# Shaping a nanobody against a nucleotidyl transferase domain

A phenylalanine sits on a helix, with a second phenylalanine beside it and two acidic residues about a turn away. This mix of rings and charges belongs to our target, a polymerase nucleotidyl transferase domain-containing protein from Verrucomicrobiota.

The target sequence, which may be one domain of the protein: MNHATFSRKGGRARSLAKTIANRAKAVAYWEARRSGRATAARRRSPPPAPAVIGQLLADYCRRVGITRLELFGSTARGQAKAGSDVDLIATFRDNPGLRFFTMEDEMAAILGVPVHLLTRDAVDEMTNPYRRASILADAKEL

The starting nanobody: QVQLVETGGGLVQPGGSLRLSCTASGFDFELNTMTWYRQAPGKQRELVAVIGRDGSMRNYTDSVRGRFTISRDNTKNMVYLQMNSLKPEDTAVYYCNVKGSSSWGQGTQVTVSS

Predicted starting complex, target first:
Amino acid sequence: MNHATFSRKGGRARSLAKTIANRAKAVAYWEARRSGRATAARRRSPPPAPAVIGQLLADYCRRVGITRLELFGSTARGQAKAGSDVDLIATFRDNPGLRFFTMEDEMAAILGVPVHLLTRDAVDEMTNPYRRASILADAKEL
Amino acid sequence: QVQLVETGGGLVQPGGSLRLSCTASGFDFELNTMTWYRQAPGKQRELVAVIGRDGSMRNYTDSVRGRFTISRDNTKNMVYLQMNSLKPEDTAVYYCNVKGSSSWGQGTQVTVSS
Repeated sequence: MNHATFSRKGGRARSLAKTIANRAKAVAYWEARRSGRATAARRRSPPPAPAVIGQLLADYCRRVGITRLELFGSTARGQAKAGSDVDLIATFRDNPGLRFFTMEDEMAAILGVPVHLLTRDAVDEMTNPYRRASILADAKEL
Repeated sequence: QVQLVETGGGLVQPGGSLRLSCTASGFDFELNTMTWYRQAPGKQRELVAVIGRDGSMRNYTDSVRGRFTISRDNTKNMVYLQMNSLKPEDTAVYYCNVKGSSSWGQGTQVTVSS
């Protein structure tokens, strides 16, 4: 949880407005990433520590209906470097539908680094058994 | 420049199947989420299916779930839409795209009529 709650009970409304503004930044980030050139320039910072990731995304998860969030990949192993993605598995209360694909960008804007988001169902249904086993071996609940 | 070429449309009877193909270029295909949209006459273009960069993250609009399957081949820069159990309501021009792009191909016409 970040320190966005400077005001009265309206802290959630301000957090939503900040999330919407961060979505606009994420769109610009992903447009640059599609070109390939800006990706290298934007990978100067390493991801936050796992506990910080959990804190930064806690309000977001409650708002969008994520009931469980797990970290995998290099960040989960303590091996993240500048340019590493934050790899996440989300368990949803309800099927997120097509809105799932905007959530990846929104999380990236909150964290300030690229995010790779999978659903728990997609991990469980993964046909590549080596990749599924690697993801499951790494998984750490946030 | 993003370039998208859709193929595989045609005329089919209700209950039939079609497989649409999309060749994409002008961007880092393997790093990007790909989409299929459709536009029926007199309607706005609507999102039909989405596939994440690793191929395992897929989702669909409710009206096609269970009937349509999106897939991709990152070695060929291609995305596909397998359409089964087609209904007259699926009649539309189908477009692939990369998420967030405002550039469109010509699309491919799918017509489902008895």

Every structure and every effect on binding here is computed rather than measured. Each candidate makes one or more swaps in the parent sequence, meaning the best binder so far. Residues are numbered sequentially along each chain, without an antibody numbering scheme.

## The binding loops

The starting nanobody has no reliable predicted position on the target. The first candidate pairs Arg53Gly in CDR2 with Ser101Asp in CDR3, and predicted affinity falls. The swaps remove a positive charge and add a negative one, but the binder's placement stays uncertain, so contacts cannot explain the loss.

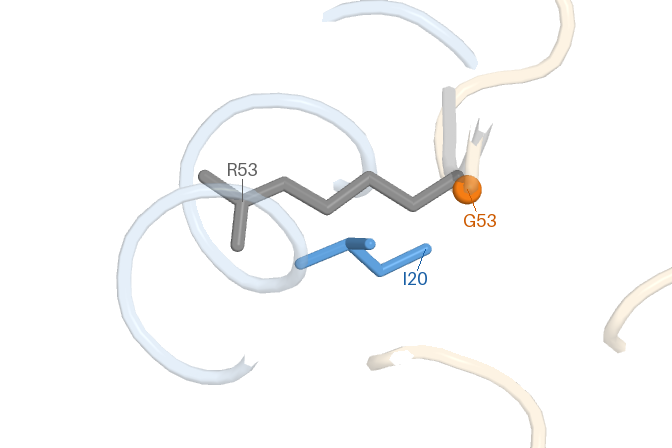
Arg53Gly near target Ile20, with the old binder laid onto the new pose; close-ups show the old side chain in gray, the new in orange and target residues in blue. Dashes in these pictures mark polar contacts in a single prediction; the discussion ignores those that don't recur across predictions.

Thr33Gly in CDR1, with Ile51Leu and Arg53Val in CDR2, comes out behind in the prediction. Glycine tends to loosen a loop and valine replaces a charge with hydrocarbon, but no dependable pose emerges.

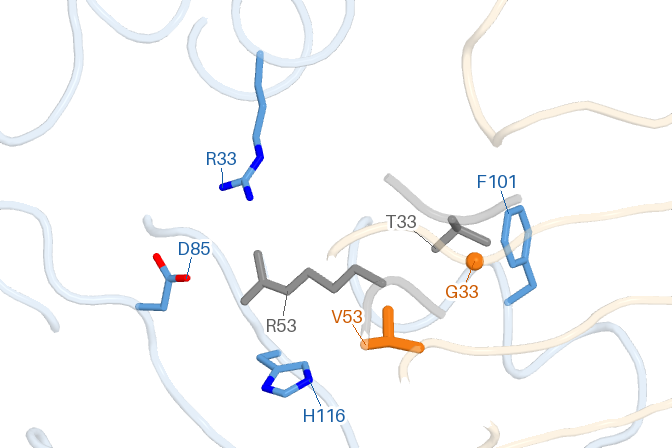
Arg53Val and Thr33Gly with target Arg33, Asp85, Phe101 and His116.

With Arg53Ser and Ser101Arg, computed binding goes down. In effect an arginine moves from CDR2 to CDR3, and the binder remains unsettled.

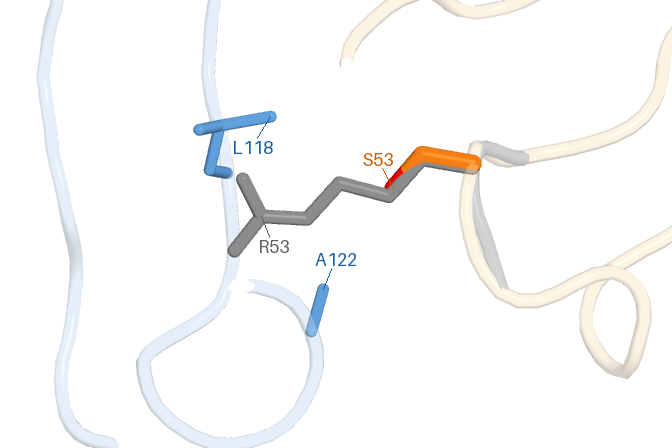
Arg53Ser with target Leu118 and Ala122, the old binder overlaid on the new pose.

Thr33Ile alone is expected to hurt. Isoleucine keeps threonine's branching and drops its hydroxyl, but that extra hydrophobic surface does not fix the binder in place.

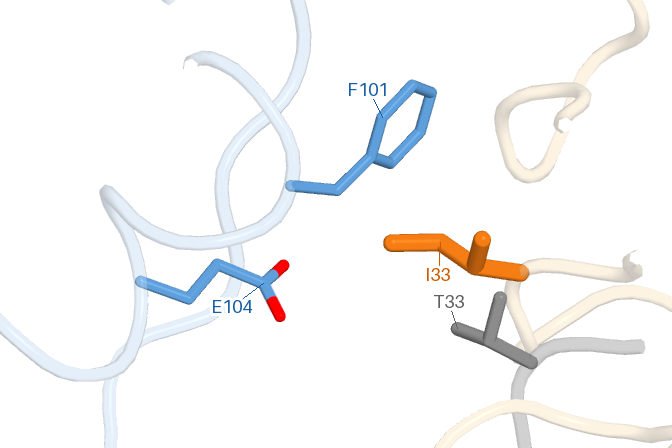
Thr33Ile with target Phe101 and Glu104.

Asn32Asp in CDR1 and Met57Val in CDR2 together lower predicted affinity. One adds a charge and the other shortens a flexible side chain, with no trustworthy contacts to interpret.

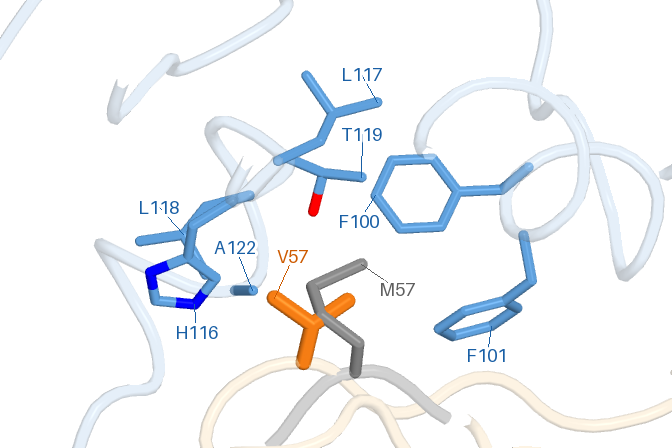
Met57Val with target Phe100, Phe101, His116 to Thr119, and Ala122.

Arg53Pro is predicted to be harmful. Proline removes the charge and restricts the CDR2 backbone. Every replacement of this arginine so far has lost, which hints that it is useful, although only this swap isolates it and the pose is still unclear.

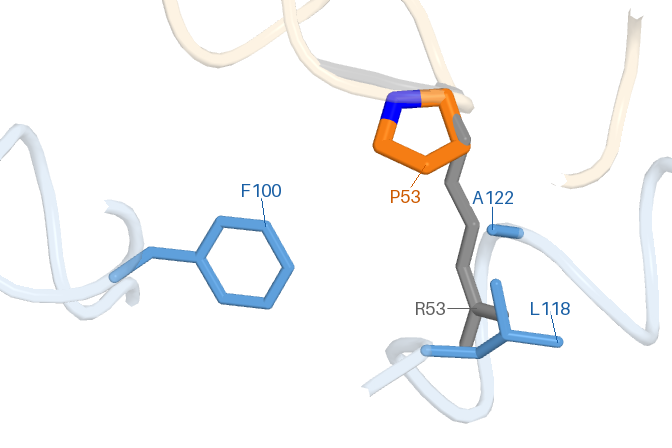
Arg53Pro with target Phe100, Leu118 and Ala122, the old binder overlaid on the new pose.

Asp28Arg, Gly52Leu and Ser101Pro alter all three loops, and computed binding drops. A reversed charge in CDR1, added bulk in CDR2 and a stiffer CDR3 leave the docking unresolved.

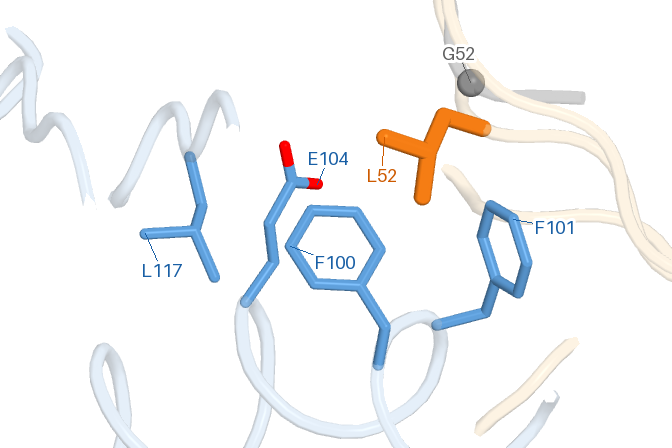
Gly52Leu with target Phe100, Phe101, Glu104 and Leu117.

The combination of Asn32Phe, Met57Arg and Lys99Tyr trails the parent sequence in the prediction. It gives CDR1 and CDR3 aromatic rings and shifts a positive charge to CDR2, without a convincing fit.

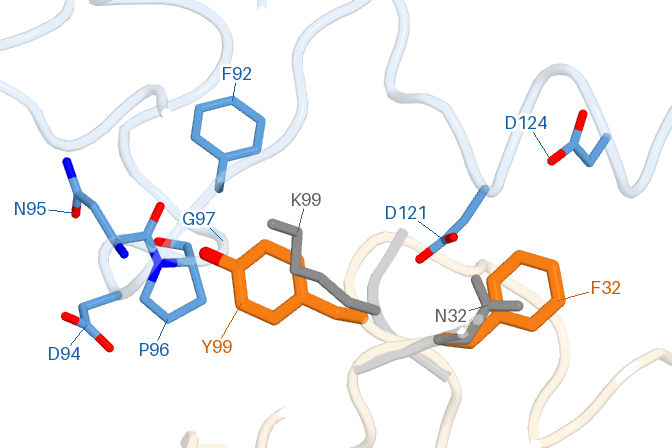
Lys99Tyr and Asn32Phe with target Phe92, Asp94 to Gly97, Asp121 and Asp124, the old binder overlaid on the new pose.

For Phe27Glu with Lys99Phe, predicted affinity declines. CDR1 loses a ring while CDR3 gains one, and the placement is too uncertain to say which matters.

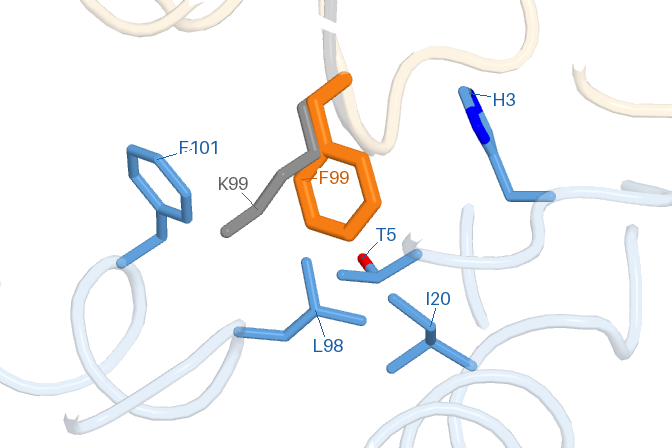
Lys99Phe with target His3, Thr5, Ile20, Leu98 and Phe101, the old binder overlaid on the new pose.

Gly52Ser and Met57Leu, both in CDR2, are expected to hurt as a pair. These mild changes yield no firm pose either, so the starting nanobody remains the parent sequence.

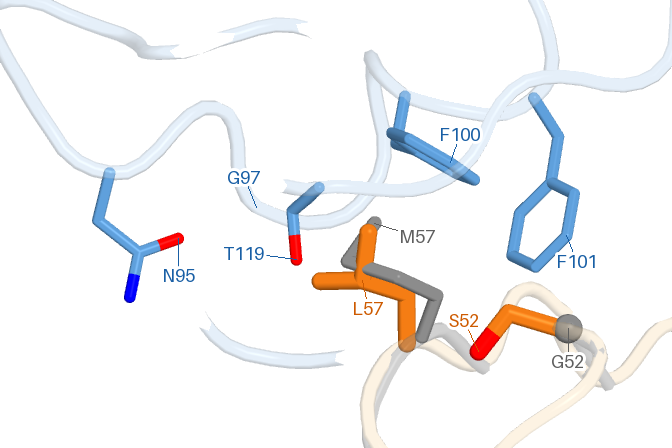
Met57Leu and Gly52Ser with target Asn95, Gly97, Phe100, Phe101 and Thr119, the old binder overlaid on the new pose.

Gly100Asp in CDR3 raises predicted affinity. The binder now has a pose whose contacts can be read, yet the new aspartate makes no consistent contact with the target. The benefit may be indirect, perhaps because replacing glycine limits the shapes CDR3 can take. This swap is carried forward.

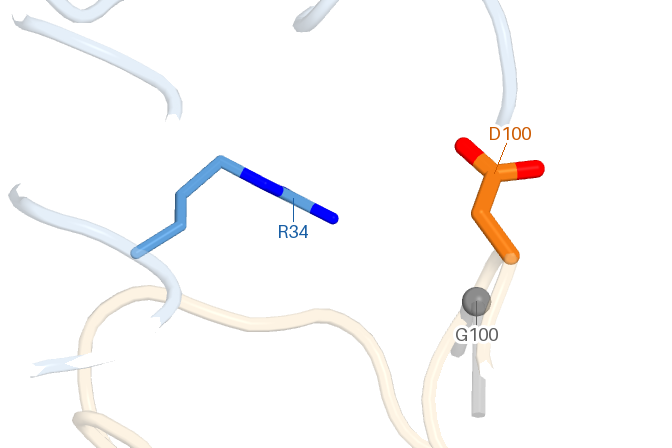
Gly100Asp with target Arg34.

## The paired phenylalanines

Thr33Ile and Met57Val now come together, and computed binding goes up sharply. Binder Thr33 only grazes target Phe101 and Glu104, whereas isoleucine rests against the Phe101 ring. Binder Met57 spreads over target Phe100, Phe101, Leu118, Thr119 and Ala122, while the shorter valine keeps both rings and Thr119. Nearby, binder Arg53 and Asp54 settle against target His116, and binder Ser56 loses its hydrogen bond to target Arg131.

Compact, branched hydrocarbon side chains plausibly suit these rings, burying them at little cost in flexibility. Neither swap can take sole credit, and both appeared in losing candidates before Gly100Asp, so context seems to matter. Both join the parent sequence.

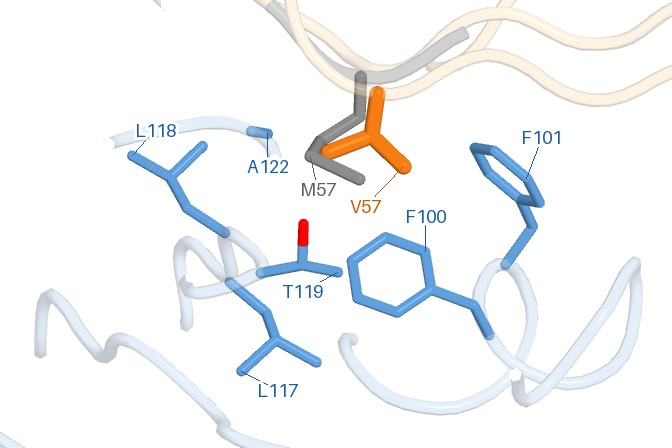
Met57Val with target Phe100, Phe101, Leu117 to Thr119, and Ala122.

## The charged rim and the neighboring loop

Lys99Arg in CDR3 makes predicted affinity fall steeply. The lysine forms a salt bridge with target Asp105. Arginine preserves it, but also presses against target Trp30 and Arg34, bringing positive charges together. The pose shifts: binder Phe27 leaves target Ser35, and binder Asp28 loses its packing and backbone hydrogen bond with target Arg34. The broader arginine tip may disturb CDR1's hold without enough compensation in this parent sequence, which keeps its lysine.

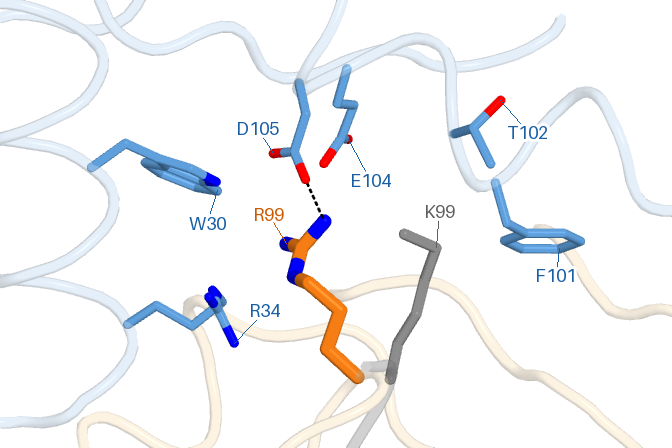
Lys99Arg with target Trp30, Arg34, Phe101, Thr102, Glu104 and Asp105.

Asp28Leu, Gly52Leu and Lys99Ile come out far behind in the prediction, and the binder no longer docks reliably. In the parent sequence, Asp28 lies against target Arg34, Gly52 skims target Phe101, and Lys99 pairs with target Asp105. Isoleucine cannot make that salt bridge, and leucine may crowd the space glycine leaves, but the effects cannot be separated.

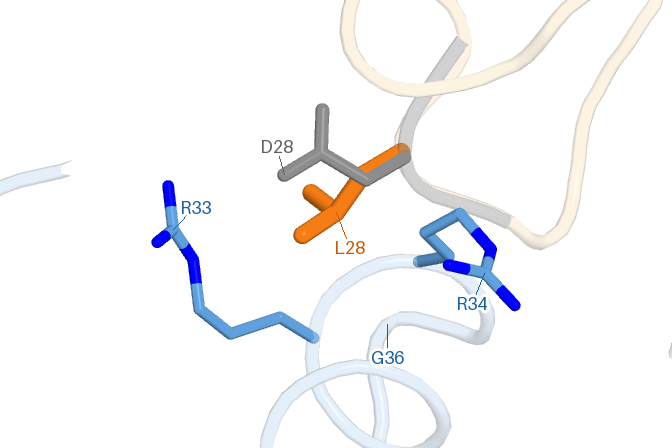
Asp28Leu with target Arg33, Arg34 and Gly36, the variant overlaid on the earlier design's pose.

Leu31Arg, Val50Phe and Lys99Tyr are predicted to be very harmful together, and again the defined pose disappears. Binder Leu31 in CDR1 normally nestles against target Trp30, Arg33 and Arg34, where another arginine could be repelled. Binder Val50 in CDR2 already touches target Phe101, so a large ring may not fit. The tyrosine also gives up the salt bridge to target Asp105. Any of these could contribute.

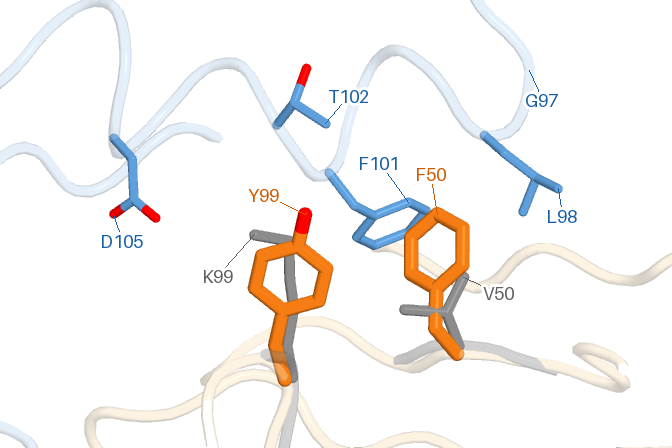
Lys99Tyr and Val50Phe with target Gly97, Leu98, Phe101, Thr102 and Asp105, the variant overlaid on the earlier design's pose.

With Val50Gln and Lys99Arg, computed binding goes down a long way. Glutamine keeps valine's contact with target Phe101 and reaches Leu98, but brings a polar amide to hydrophobic partners. Arginine retains the salt bridge to target Asp105, while binder Phe27 and Asp28 again lose their hold on target Ser35 and Arg34. Since Lys99Arg alone is already costly here, glutamine's share is unclear.

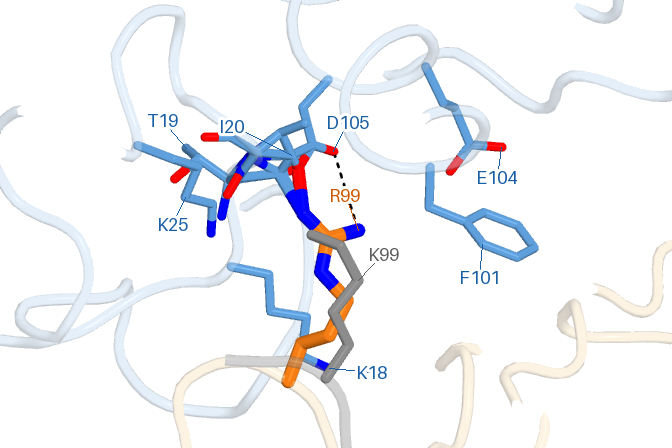
Lys99Arg with target Lys18 to Ile20, Lys25, Phe101, Glu104 and Asp105, the old binder overlaid on the new pose.

Thr35Gly, Asn59Gln and Lys99Arg together come out ahead in the prediction, and all three are kept. In CDR1, Thr35 has no consistent target contact, and its glycine replacement only brushes target Phe101. Removing the side chain may make room, however: binder Tyr37 now meets that ring, and binder Ile33 gains target Phe100 and Glu104.

In CDR2, Asn59 hydrogen-bonds to the backbone of target Gly97 and lies against Gly97, Leu98 and Phe101. The longer glutamine keeps the Gly97 contacts and trades the others for packing against target Pro96 and a hydrogen bond to Asn95.

Binder Arg99 maintains the salt bridge to target Asp105, lies along target Phe101 and Thr102, and makes a backbone hydrogen bond with target Arg34. It is still near that like charge, and the same CDR1 contacts are lost, so those features alone cannot explain its earlier losses. The accompanying swaps probably allow a fit that accommodates it, though no candidate separates their contributions.

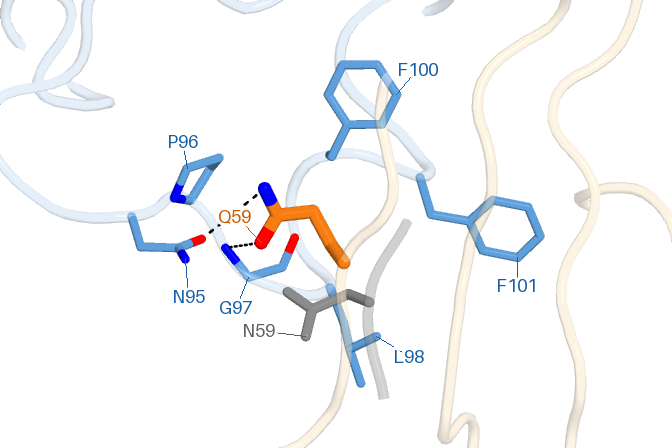
Asn59Gln with target Asn95 to Leu98, Phe100 and Phe101.

## The whole interface

The best design carries Thr33Ile, Thr35Gly, Met57Val, Asn59Gln, Lys99Arg and Gly100Asp. Its predicted binding is far better than the starting nanobody's, and its interface is modelled with confidence.

Its sequence: QVQLVETGGGLVQPGGSLRLSCTASGFDFELNIMGWYRQAPGKQRELVAVIGRDGSVRQYTDSVRGRFTISRDNTKNMVYLQMNSLKPEDTAVYYCNVRDSSSWGQGTQVTVSS

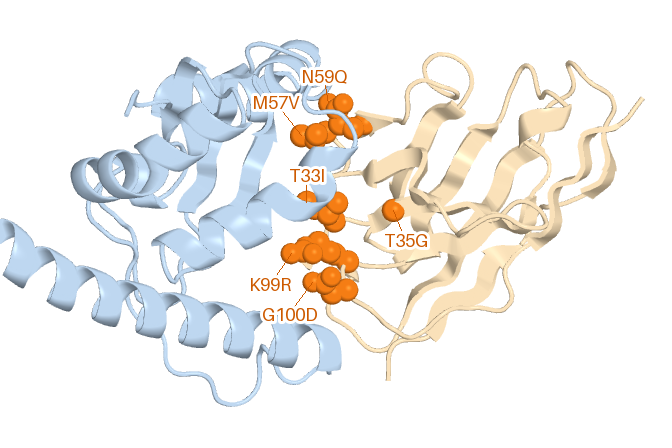
The final complex, with the target in pale blue, the binder in pale orange and side chains that differ from the start as orange spheres.

The predictions favor a hydrophobic center over target Leu98, Phe100 and Phe101. Binder Ile33, Val50 and Val57 supply compact, branched side chains, supported by framework Tyr37 and Leu47, with glycine at position 35 possibly leaving room.

Around that center, they favor matched polar partners. Binder Arg53 forms salt bridges with target Asp85 and Glu104, binder Asp54 pairs with target Arg131, and binder Gln59 hydrogen-bonds to the target loop at Asn95 and Gly97. Binder position 99 appears to want a positive charge for target Asp105, with arginine favored only alongside Thr35Gly and Asn59Gln. Binder Phe27 and Leu31 rest against target Arg34 and Arg33, respectively. Aspartate is preferred to glycine at binder position 100, although it ends up near the like-charged target Asp105 and contacts do not explain its benefit.

The predictions disfavor candidates that replace binder Arg53, remove the charge at 99, enlarge Gly52, put arginine at 31, or place a bulky or polar residue at 50. Most of those warnings come from combined swaps, so they are tentative, and a swap that loses in one sequence can be part of a gain in another.